The target is a STAS domain-containing protein from Holophagaceae.

Target sequence: MNLTSRNEDRTATIGLDGRFTFEAHAAFKASTRNALETPGLERIVLDMEKVTYLDASSLGMILLLREAAEARQVSVELRRPSAPVMNLLEVVRFERLFKITS

Starting minibinder: SDDRREILRKLLREMEEAIEKLEKQLKKIEDNDDDDDDDETAEKRKIIEKMKALKKLLEEAAQDD

The predicted pose of the binder on its target:
């Protein structure tokens, strides 16, 4: 999986491209830690437009990010999940924990 | 609906298998005299804890018929 990062208007947008599995863990941790260290950050957006697959470990990684972000008063938003990814997110009730936008 | 329950049941099986696989990987690292203070090892443990917590919540939701 390839990751991109862009900061604008107190928002860090992390673009996720490919299969989001535990193999992506080191890159995901590095990108999200770097975002959370940004002074004045208010929001992290995980842009899932190019995510083809999520598994149980990637769900765990997103939950861990939410916990770290809440400690810094940073919200986490999930953006543009595909229909299969959105179905999974609904099954695990992530709409109760995250803002999910198209 | 029945589709949601089927997807949930399949997800719970996959979560159990993924947790077991990751725990075996961590045990191999610890058994091979690698330092378990490594940040990657600690992060894997935290991820497994989140997967287990989520699995427990979904199991409780599946029992509320």
């Amino acid at each position: 999986m390839n990751l991109t990062s862009r900061n604008e208007d107190r928002t860090a947008t992390i673009g996720l491209d490919g299969r989001f599995t535990f193999e992506a863990h080191a890159a995901f941790k590095a990108s999200t830690r770097n975002a959370l260290e940004t002074p004045g950050l208010e929001r992290i957006v995980l842009d899932m437009e190019k995510v083809t697959y999520l598994d149980a470990s990637s769900l765990g990684m997103i939950l861990l990010l939410r916990e770290a972000a809440e400690a810094r008063q940073v919200s986490v938003e999930l953006r543009r999940p595909s229909a299969p990814v959105m179905n999974l997110l609904e099954v695990v009730r992530f709409e109760r924990l995250f803002k999910i936008t198209s | 609906s029945d589709d949601r329950r089927e997807i949930l049941r399949k997800l719970l099986r996959e979560m159990e298998e993924a947790i077991e696989k990751l725990e075996k990987q961590l045990k191999k690292i610890e058994d091979n005299d690698d330092d378990d203070d490594d940040d990657e090892t600690a992060e894997k443990r935290k991820i497994i804890e989140k997967m287990k917590a989520l699995k427990k919540l979904l199991e409780e939701a599946a029992q509320d018929d």

All structures and outcomes here are computed predictions, and none has been measured.

Does Leu22Met/Glu43Lys enhance binding to the target? In the starting binder, Leu22 rests against the target's Phe22, while Glu43 touches the target's His25, Lys29 and Leu64.

No, predicted binding falls sharply, and the candidate has no reliable bound position. One plausible cause is the charge reversal, which puts a lysine beside the target's positive Lys29, though the methionine could share the blame. The starting design remains the running best.

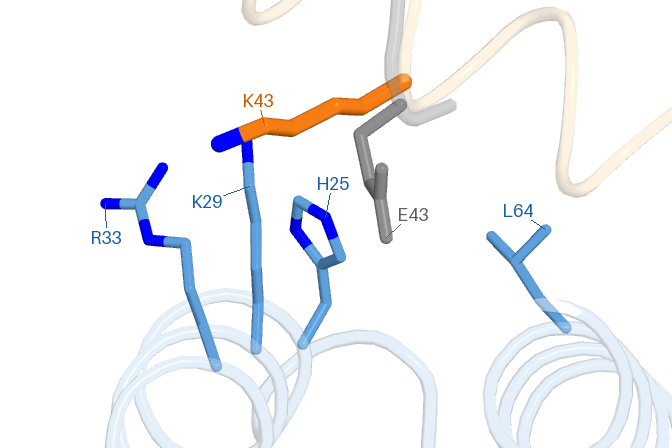
Glu43Lys laid onto the earlier pose, with the old side chain gray, the new one orange, and target residues His25, Lys29, Arg33 and Leu64 blue. The close-ups each come from a single predicted structure, whose polar contacts are dashed; a bond that most other predictions lack is treated as absent in the text.

Would Ala18Gln/Lys56Ala hurt the binder's grip? Neither Ala18, on its first helix, nor Lys56, on its second, makes lasting contact with the target.

No, the predicted grip improves, and both substitutions enter the running best. Gln18 reaches the target's Asp55, hydrogen bonding to it and to the backbone of neighboring Ala56. The binder's own position 56 still makes no lasting contact, so the likelier contributor is glutamine, whose amide offers bonds that alanine's methyl group cannot.

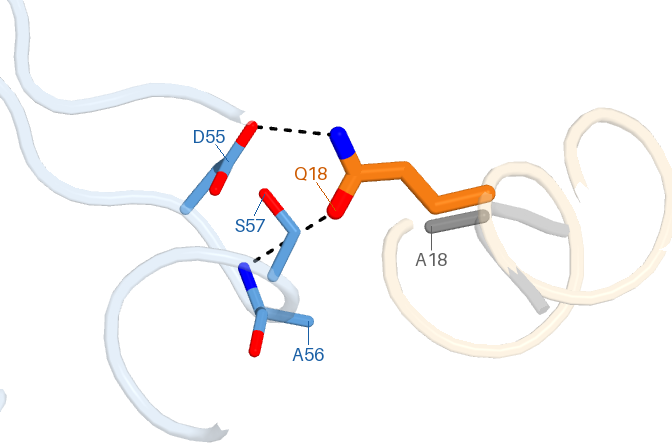
Ala18Gln with target residues Asp55, Ala56 and Ser57.

How would Lys44Gln/Met51Tyr change engagement with the target? Both sit on the binder's second helix, Lys44 against the target's Phe22 and Met51 against its Ala56 and Ser57.

Modelled engagement becomes far weaker, with no convincing placement for the binder. A rigid tyrosine ring may not fit where flexible methionine lies close to the target's helix, but this candidate cannot separate the two substitutions.

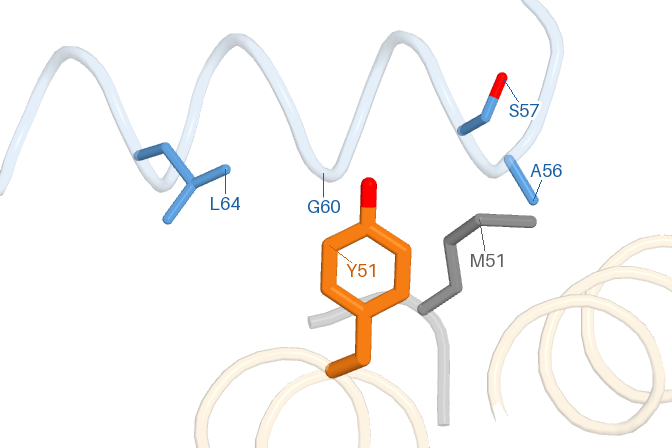
Met51Tyr with target residues Ala56, Ser57, Gly60 and Leu64.

Does pairing Glu43Lys/Met51Tyr enhance binding? In the running best, Glu43 touches the target's His25 and forms a salt bridge with its Lys29, while Met51 covers the target's Ala56 and Ser57.

No, it greatly reduces predicted binding, and again no dependable complex emerges. Charge repulsion and crowding are both reasonable suspects, although neither substitution has been tried alone.

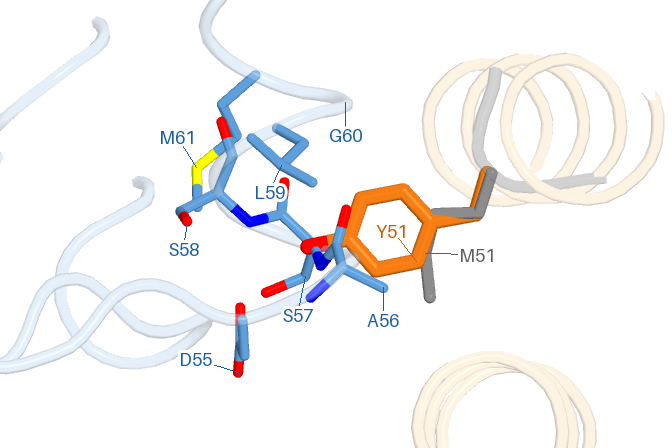
Met51Tyr laid onto the earlier pose, beside the target stretch from Asp55 to Met61.

Would Ile47Leu hurt the binder's hold? Ile47, on the second helix, nestles among the target's Phe22, His25, Ser57 and Met61.

No, the hold is predicted to improve, and Leu47 joins the running best. On the target, it keeps Phe22 and Met61 and trades His25 and Ser57 for Gly60 and Leu64. Leucine branches farther from the backbone than isoleucine, which probably directs the same bulk toward a more hydrophobic patch. Elsewhere, the binder's Glu14 gains a hydrogen bond to the target's Tyr53, though it also comes near the negative Asp55.

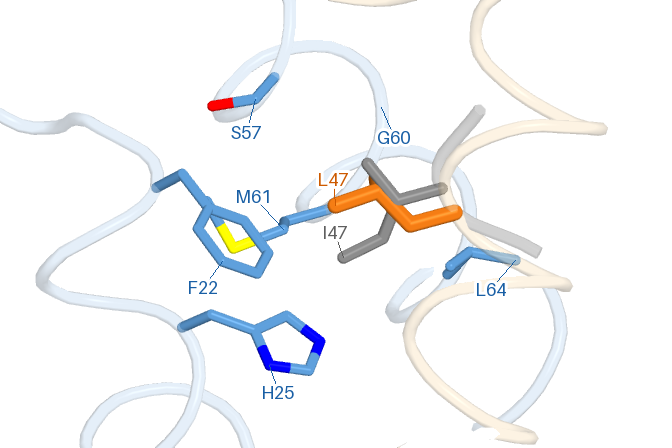
Ile47Leu with target residues Phe22, His25, Ser57, Gly60, Met61 and Leu64.

How would Glu43Asp change engagement? The binder's Glu43 now leans on the target's Lys29.

It leaves predicted engagement about the same, so glutamate stays. Aspartate still touches Lys29, suggesting that a shorter side chain is acceptable here when the negative charge is preserved.

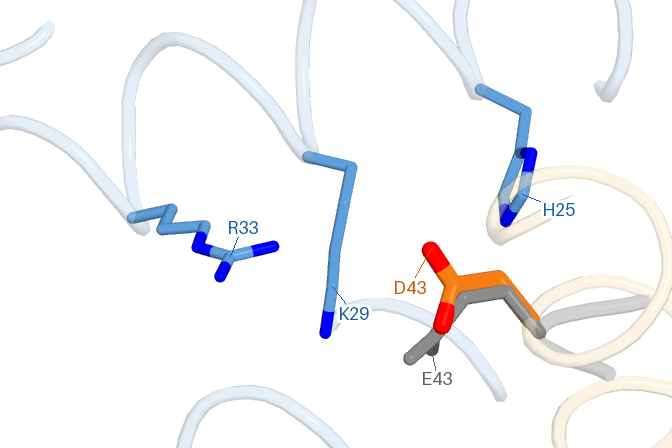
Glu43Asp with target residues His25, Lys29 and Arg33.

Does Gln18Tyr/Lys44Arg/Leu54Ile strengthen binding? Gln18 currently hydrogen bonds to the target's Asp55 and Ser57 backbone, while Lys44 and Leu54 touch the target's Phe22 and Leu63, respectively.

No, computed binding is much weaker, and the binder's position becomes uncertain. Replacing glutamine's amide with a large ring could break its hydrogen bonds and crowd the site. With three substitutions at once, that remains an inference.

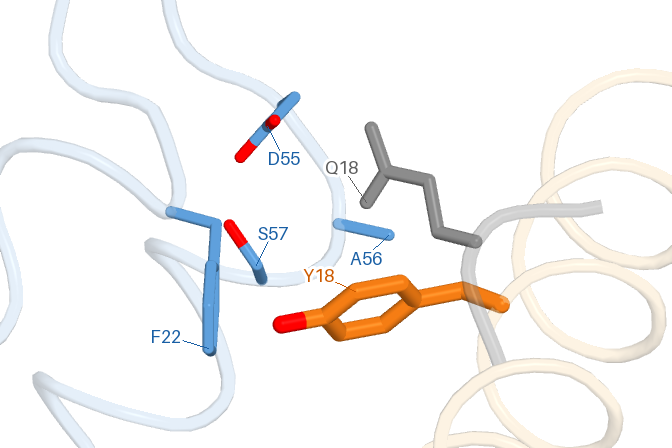
Gln18Tyr with target residues Phe22, Asp55, Ala56 and Ser57.

Would Glu40Leu/Leu57Ile loosen the binder's grip? Both positions lie on its second helix, and neither consistently touches the target.

No, binding is expected to hold steady, and the running best is unchanged. Leu40 only grazes the target's His25, and Ile57 finds no regular partner. A new hydrophobic group presumably earns little unless it becomes buried.

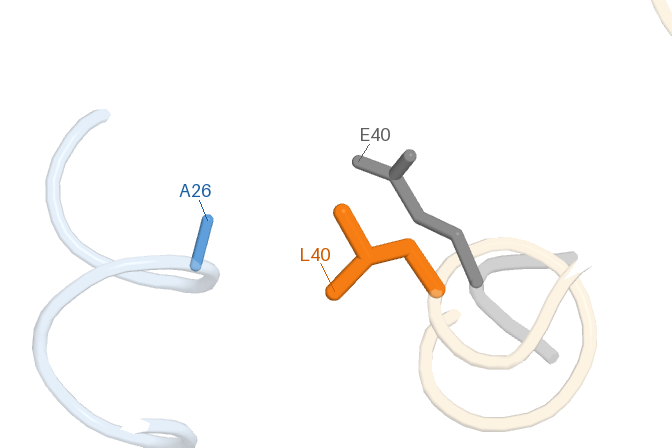
Glu40Leu with target residue Ala26.

How would Glu14Gln/Met51Leu alter engagement? The binder's Glu14 hydrogen bonds to the target's Tyr53 and sits against its like-charged Asp55. Met51 contacts the target's Ala56 and Ser57.

It weakens predicted engagement. Gln14 keeps the Tyr53 bond and adds one to the target's Ala56 backbone, but Leu51 no longer reaches Ser57, and the binder's Gln18 loses its bonds to Asp55 and Ser57. These losses may outweigh the relief of charge repulsion, although either substitution could have disturbed Gln18.

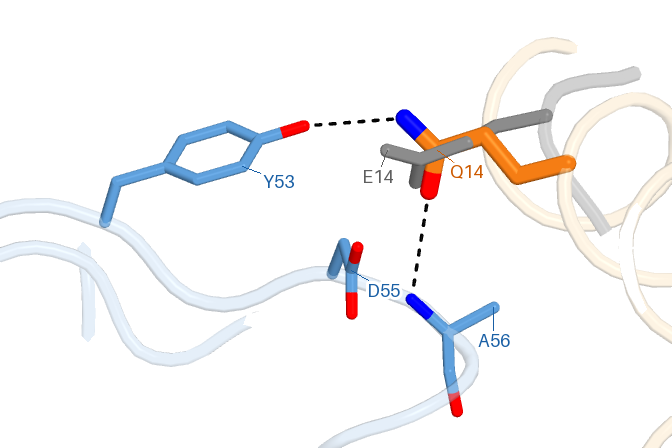
Glu14Gln with target residues Tyr53, Asp55 and Ala56.

Does Glu14Lys/Glu43Gln/Leu47Met enhance binding? Glu14 lies by the target's Tyr53 and Asp55, Glu43 by its Lys29, and Leu47 among its Phe22, Gly60, Met61 and Leu64.

No, predicted binding drops steeply, leaving no trustworthy pose to inspect. Removing the negative charge beside Lys29 would fit the earlier results at binder position 43, but the other two substitutions cannot be ruled out.

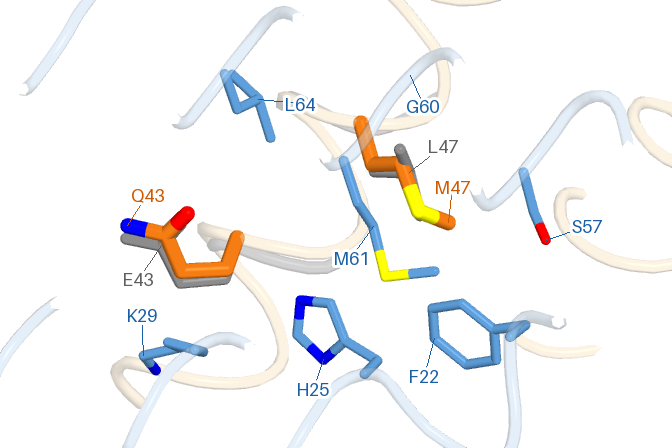
Leu47Met and Glu43Gln with target residues including Phe22, Lys29, Met61 and Leu64.

Would Leu8Val/Lys50Phe hurt the grip? Leu8, on the first helix, touches the target's Val91. Lys50 stretches across the target's Gly60, Leu63 and Leu64 and ends in a salt bridge with its Glu67.

Yes, the modelled grip weakens greatly. Val8 hardly reaches Val91, and Phe50 contacts Leu63, Leu64 and Glu67 but cannot pair charges. The binder's Lys46 picks up a bridge to Glu67 without rescuing the candidate. Lysine probably suits position 50 because it offers both a greasy stem and a charged tip, though the shortened Val8 may also matter.

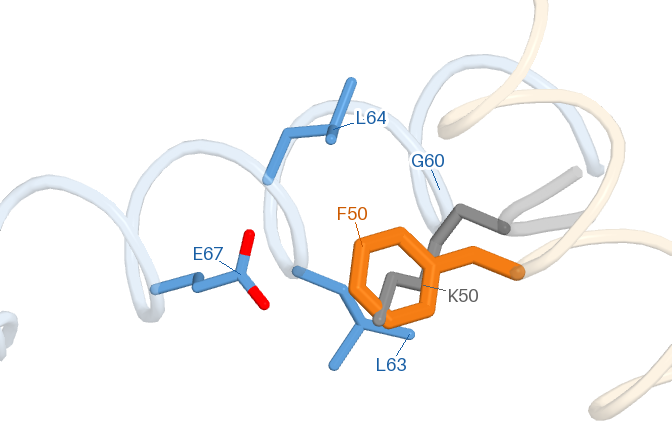
Lys50Phe with target residues Gly60, Leu63, Leu64 and Glu67.

How would Asp39Glu affect engagement? Asp39, early in the binder's second helix, has no stable partner on the target.

Predicted engagement is essentially unchanged, and the substitution is not kept. The longer glutamate does form a salt bridge with the target's Arg33. Such bridges often bring little net gain when exposed, since water already satisfies both charges, and that may be the case here.

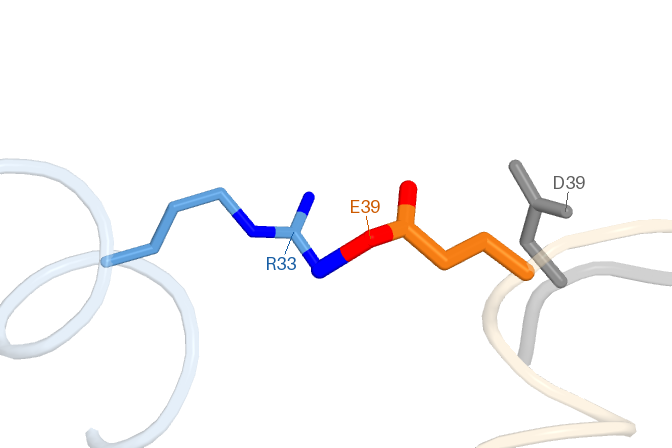
Asp39Glu with target residue Arg33.

Does Leu8Met/Lys44Phe/Leu58Gln improve binding? The three original residues touch the target's Val91, Phe22 and Val92, respectively.

No, it reduces predicted binding, even though each replacement keeps the same partner. Elsewhere, the binder's Lys50 slips off the target's Leu63, while Leu54 gains the target's Leu59. The contacts offer no clear explanation, but a polar glutamine against hydrophobic Val92 is a possible cost.

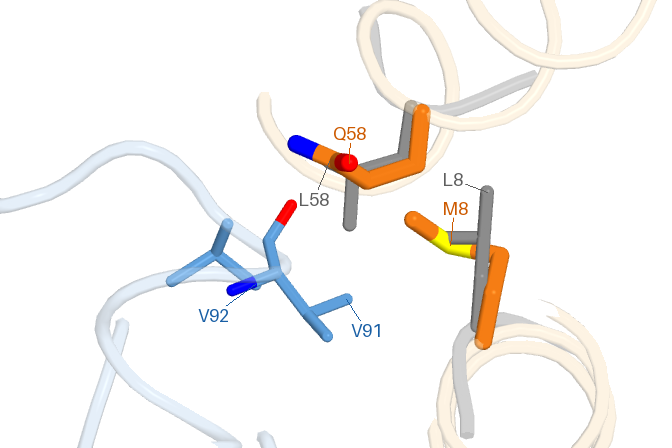
Leu58Gln and Leu8Met with target residues Val91 and Val92.

Would Arg4Lys/Met15Ala/Leu54Ile hurt the binder's hold? On the first helix, Arg4 touches the target's Val91 and Met15 its Ala56. On the second, Leu54 touches the target's Leu63.

No, the predicted hold improves, and all three substitutions pass into the running best. Lys4 and Ala15 merely brush their old partners, but Ile54 spans the target's Ala56, Leu59 and Leu63. The first helix also rearranges its contacts: Leu11 gains the target's Tyr53 and Asp55, Gln18 gains its Phe22, and Ile7 and Leu8 leave its Val91. Trimming Met15 may make room for Ile54 and let the helices settle differently, though the credit belongs to the set.

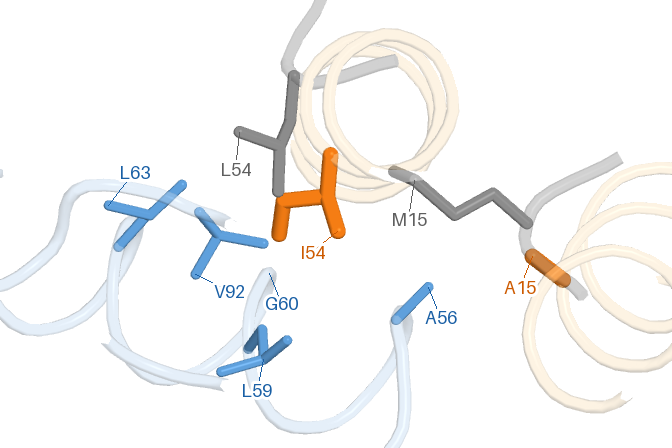
Leu54Ile and Met15Ala with target residues Ala56, Leu59, Gly60, Leu63 and Val92.

How would Glu60Gln change engagement? The binder's Glu60, late in the second helix, now forms a salt bridge with the target's Arg93.

Computed engagement stays about level, and Glu60 is retained. Glutamine gives up the bridge and finds no replacement, which suggests that this charge pair on a target loop contributes little.

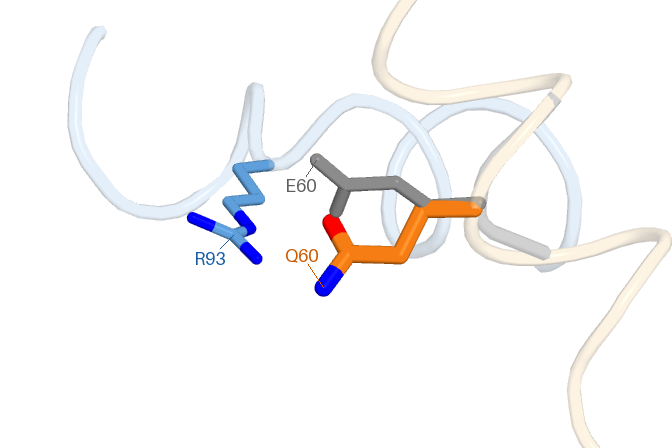
Glu60Gln with target residue Arg93.

Does Glu14Gln on its own enhance binding? The binder's Glu14 still hydrogen bonds to the target's Tyr53, close to the negative Asp55.

No, predicted binding is about the same, so the running best stands. Gln14 keeps the Tyr53 bond, rests on Asp55 and bonds to the target's Ala56 backbone. Losses elsewhere, including binder Ile54's contact with that alanine, may offset the gains. The result points toward Met51Leu as the trouble in the earlier pairing, although the surrounding design has since changed.

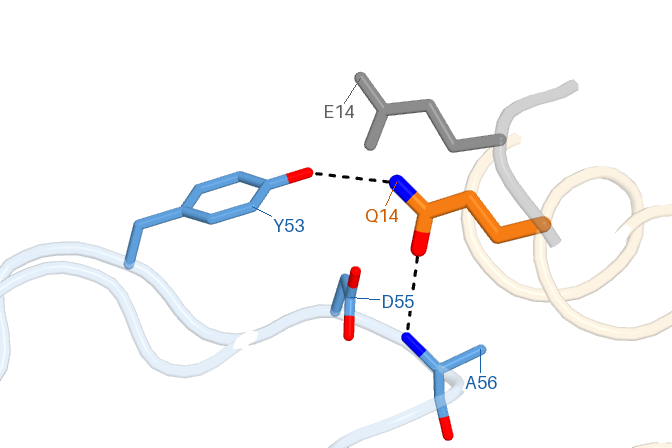
Glu14Gln beside the target's Tyr53, Asp55 and Ala56.

Would Lys27Ala weaken the grip? Lys27 sits on the binder's first helix and makes no persistent contact with the target.

No, the modelled grip holds steady, and the substitution is left behind. Alanine makes no contact either, as expected for a position away from the interface.

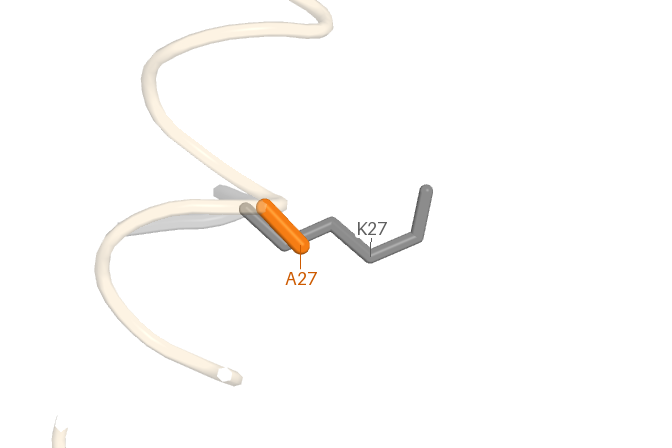
Lys27Ala, with no target residue near enough to draw.

How would Glu14Gln/Glu40Leu/Lys44Tyr change engagement? Glu14 bonds to the target's Tyr53, Glu40 just skims its Lys29, and Lys44 no longer has a consistent partner.

It leaves predicted engagement much as it was, and none of the three is adopted. Gln14 repeats its bonds to the target's Tyr53 and Ala56 backbone, while neither Leu40 nor Tyr44 settles onto the target. Their added hydrophobic surface apparently goes unused.

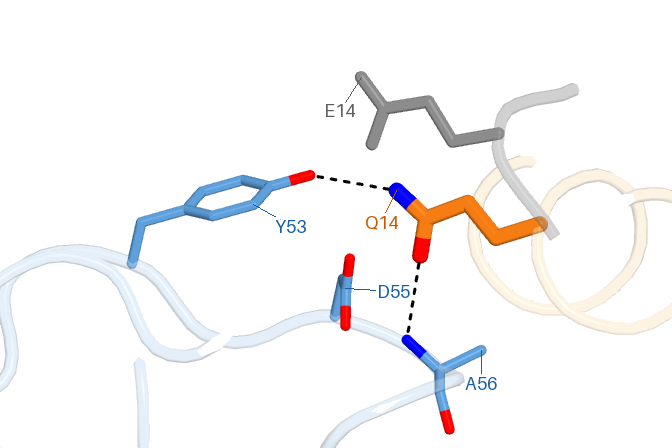
Glu14Gln in this candidate, with target residues Tyr53, Asp55 and Ala56.

Does Leu47Met alone enhance binding? The binder's Leu47 occupies the patch formed by the target's Phe22, Gly60, Met61 and Leu64.

No, predicted binding is essentially unaltered, and leucine stays. Methionine covers the same patch and adds the target's Ser57, while the binder's Gln18 and Leu22 lose touch with Phe22. Its tolerance here suggests that the charge changes were the larger problem in Glu14Lys/Glu43Gln/Leu47Met, though that candidate came from an earlier design.

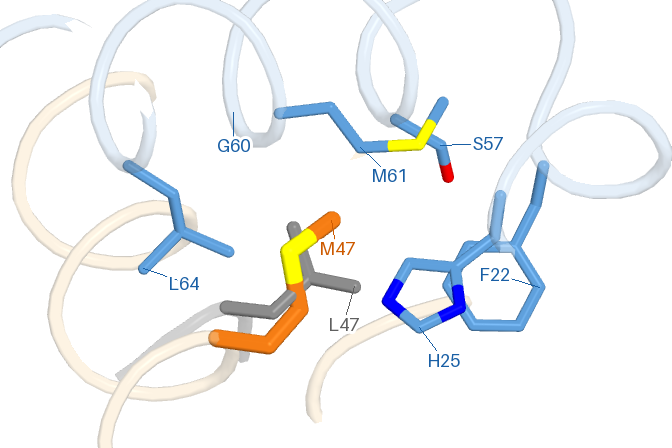
Leu47Met with target residues Phe22, Ser57, Gly60, Met61 and Leu64.

The overall best design carries Arg4Lys/Met15Ala/Ala18Gln/Ile47Leu/Leu54Ile/Lys56Ala. It is predicted to bind far better than the starting design, and its interface is modelled with confidence.

Final sequence: SDDKREILRKLLREAEEQIEKLEKQLKKIEDNDDDDDDDETAEKRKLIEKMKAIKALLEEAAQDD

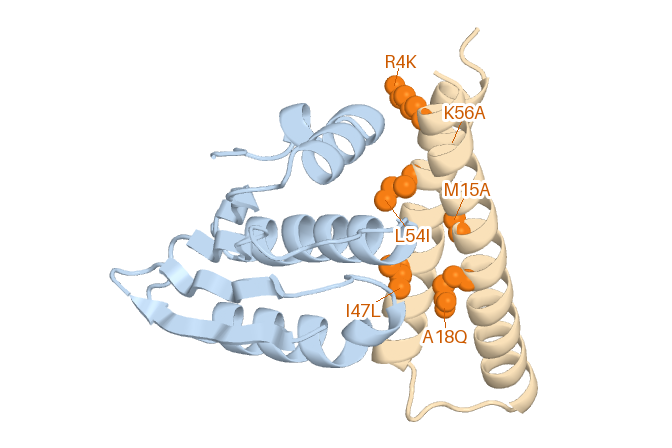
The whole final complex, with the target pale blue, the binder pale orange, and side chains that differ from the start as orange spheres.

The predictions favor a binder that lays nonaromatic hydrophobic side chains along the target's helix from Ala56 to Leu64. At binder position 47, leucine does better than isoleucine, and methionine does about as well as leucine. Met51 covers the target's Ala56 and Ser57, and Ile54, introduced alongside Ala15 and Lys4, reaches its Ala56, Leu59 and Leu63. Around this core, binder leucines 11, 22, 57 and 58 cover the target's Leu88, Phe22 and Val92.

Among polar residues, the predictions favor glutamine at binder position 18, near the target's Asp55 and Phe22, although its early hydrogen bonds are not a steady feature of the final model. They also favor lysine at 50 for the target's Glu67, either acidic residue at 43 for its Lys29, and glutamate or glutamine at 14 for its Tyr53.

The binder substitutions to be wary of are loss of the acid at 43, aromatic rings at 18, 50 or 51, leucine at 51, and glutamine at 58. Each appears only in candidates predicted to bind less well, though always alongside other changes. Extra salt bridges at the rim, and hydrophobic groups that never become buried, bring little predicted benefit.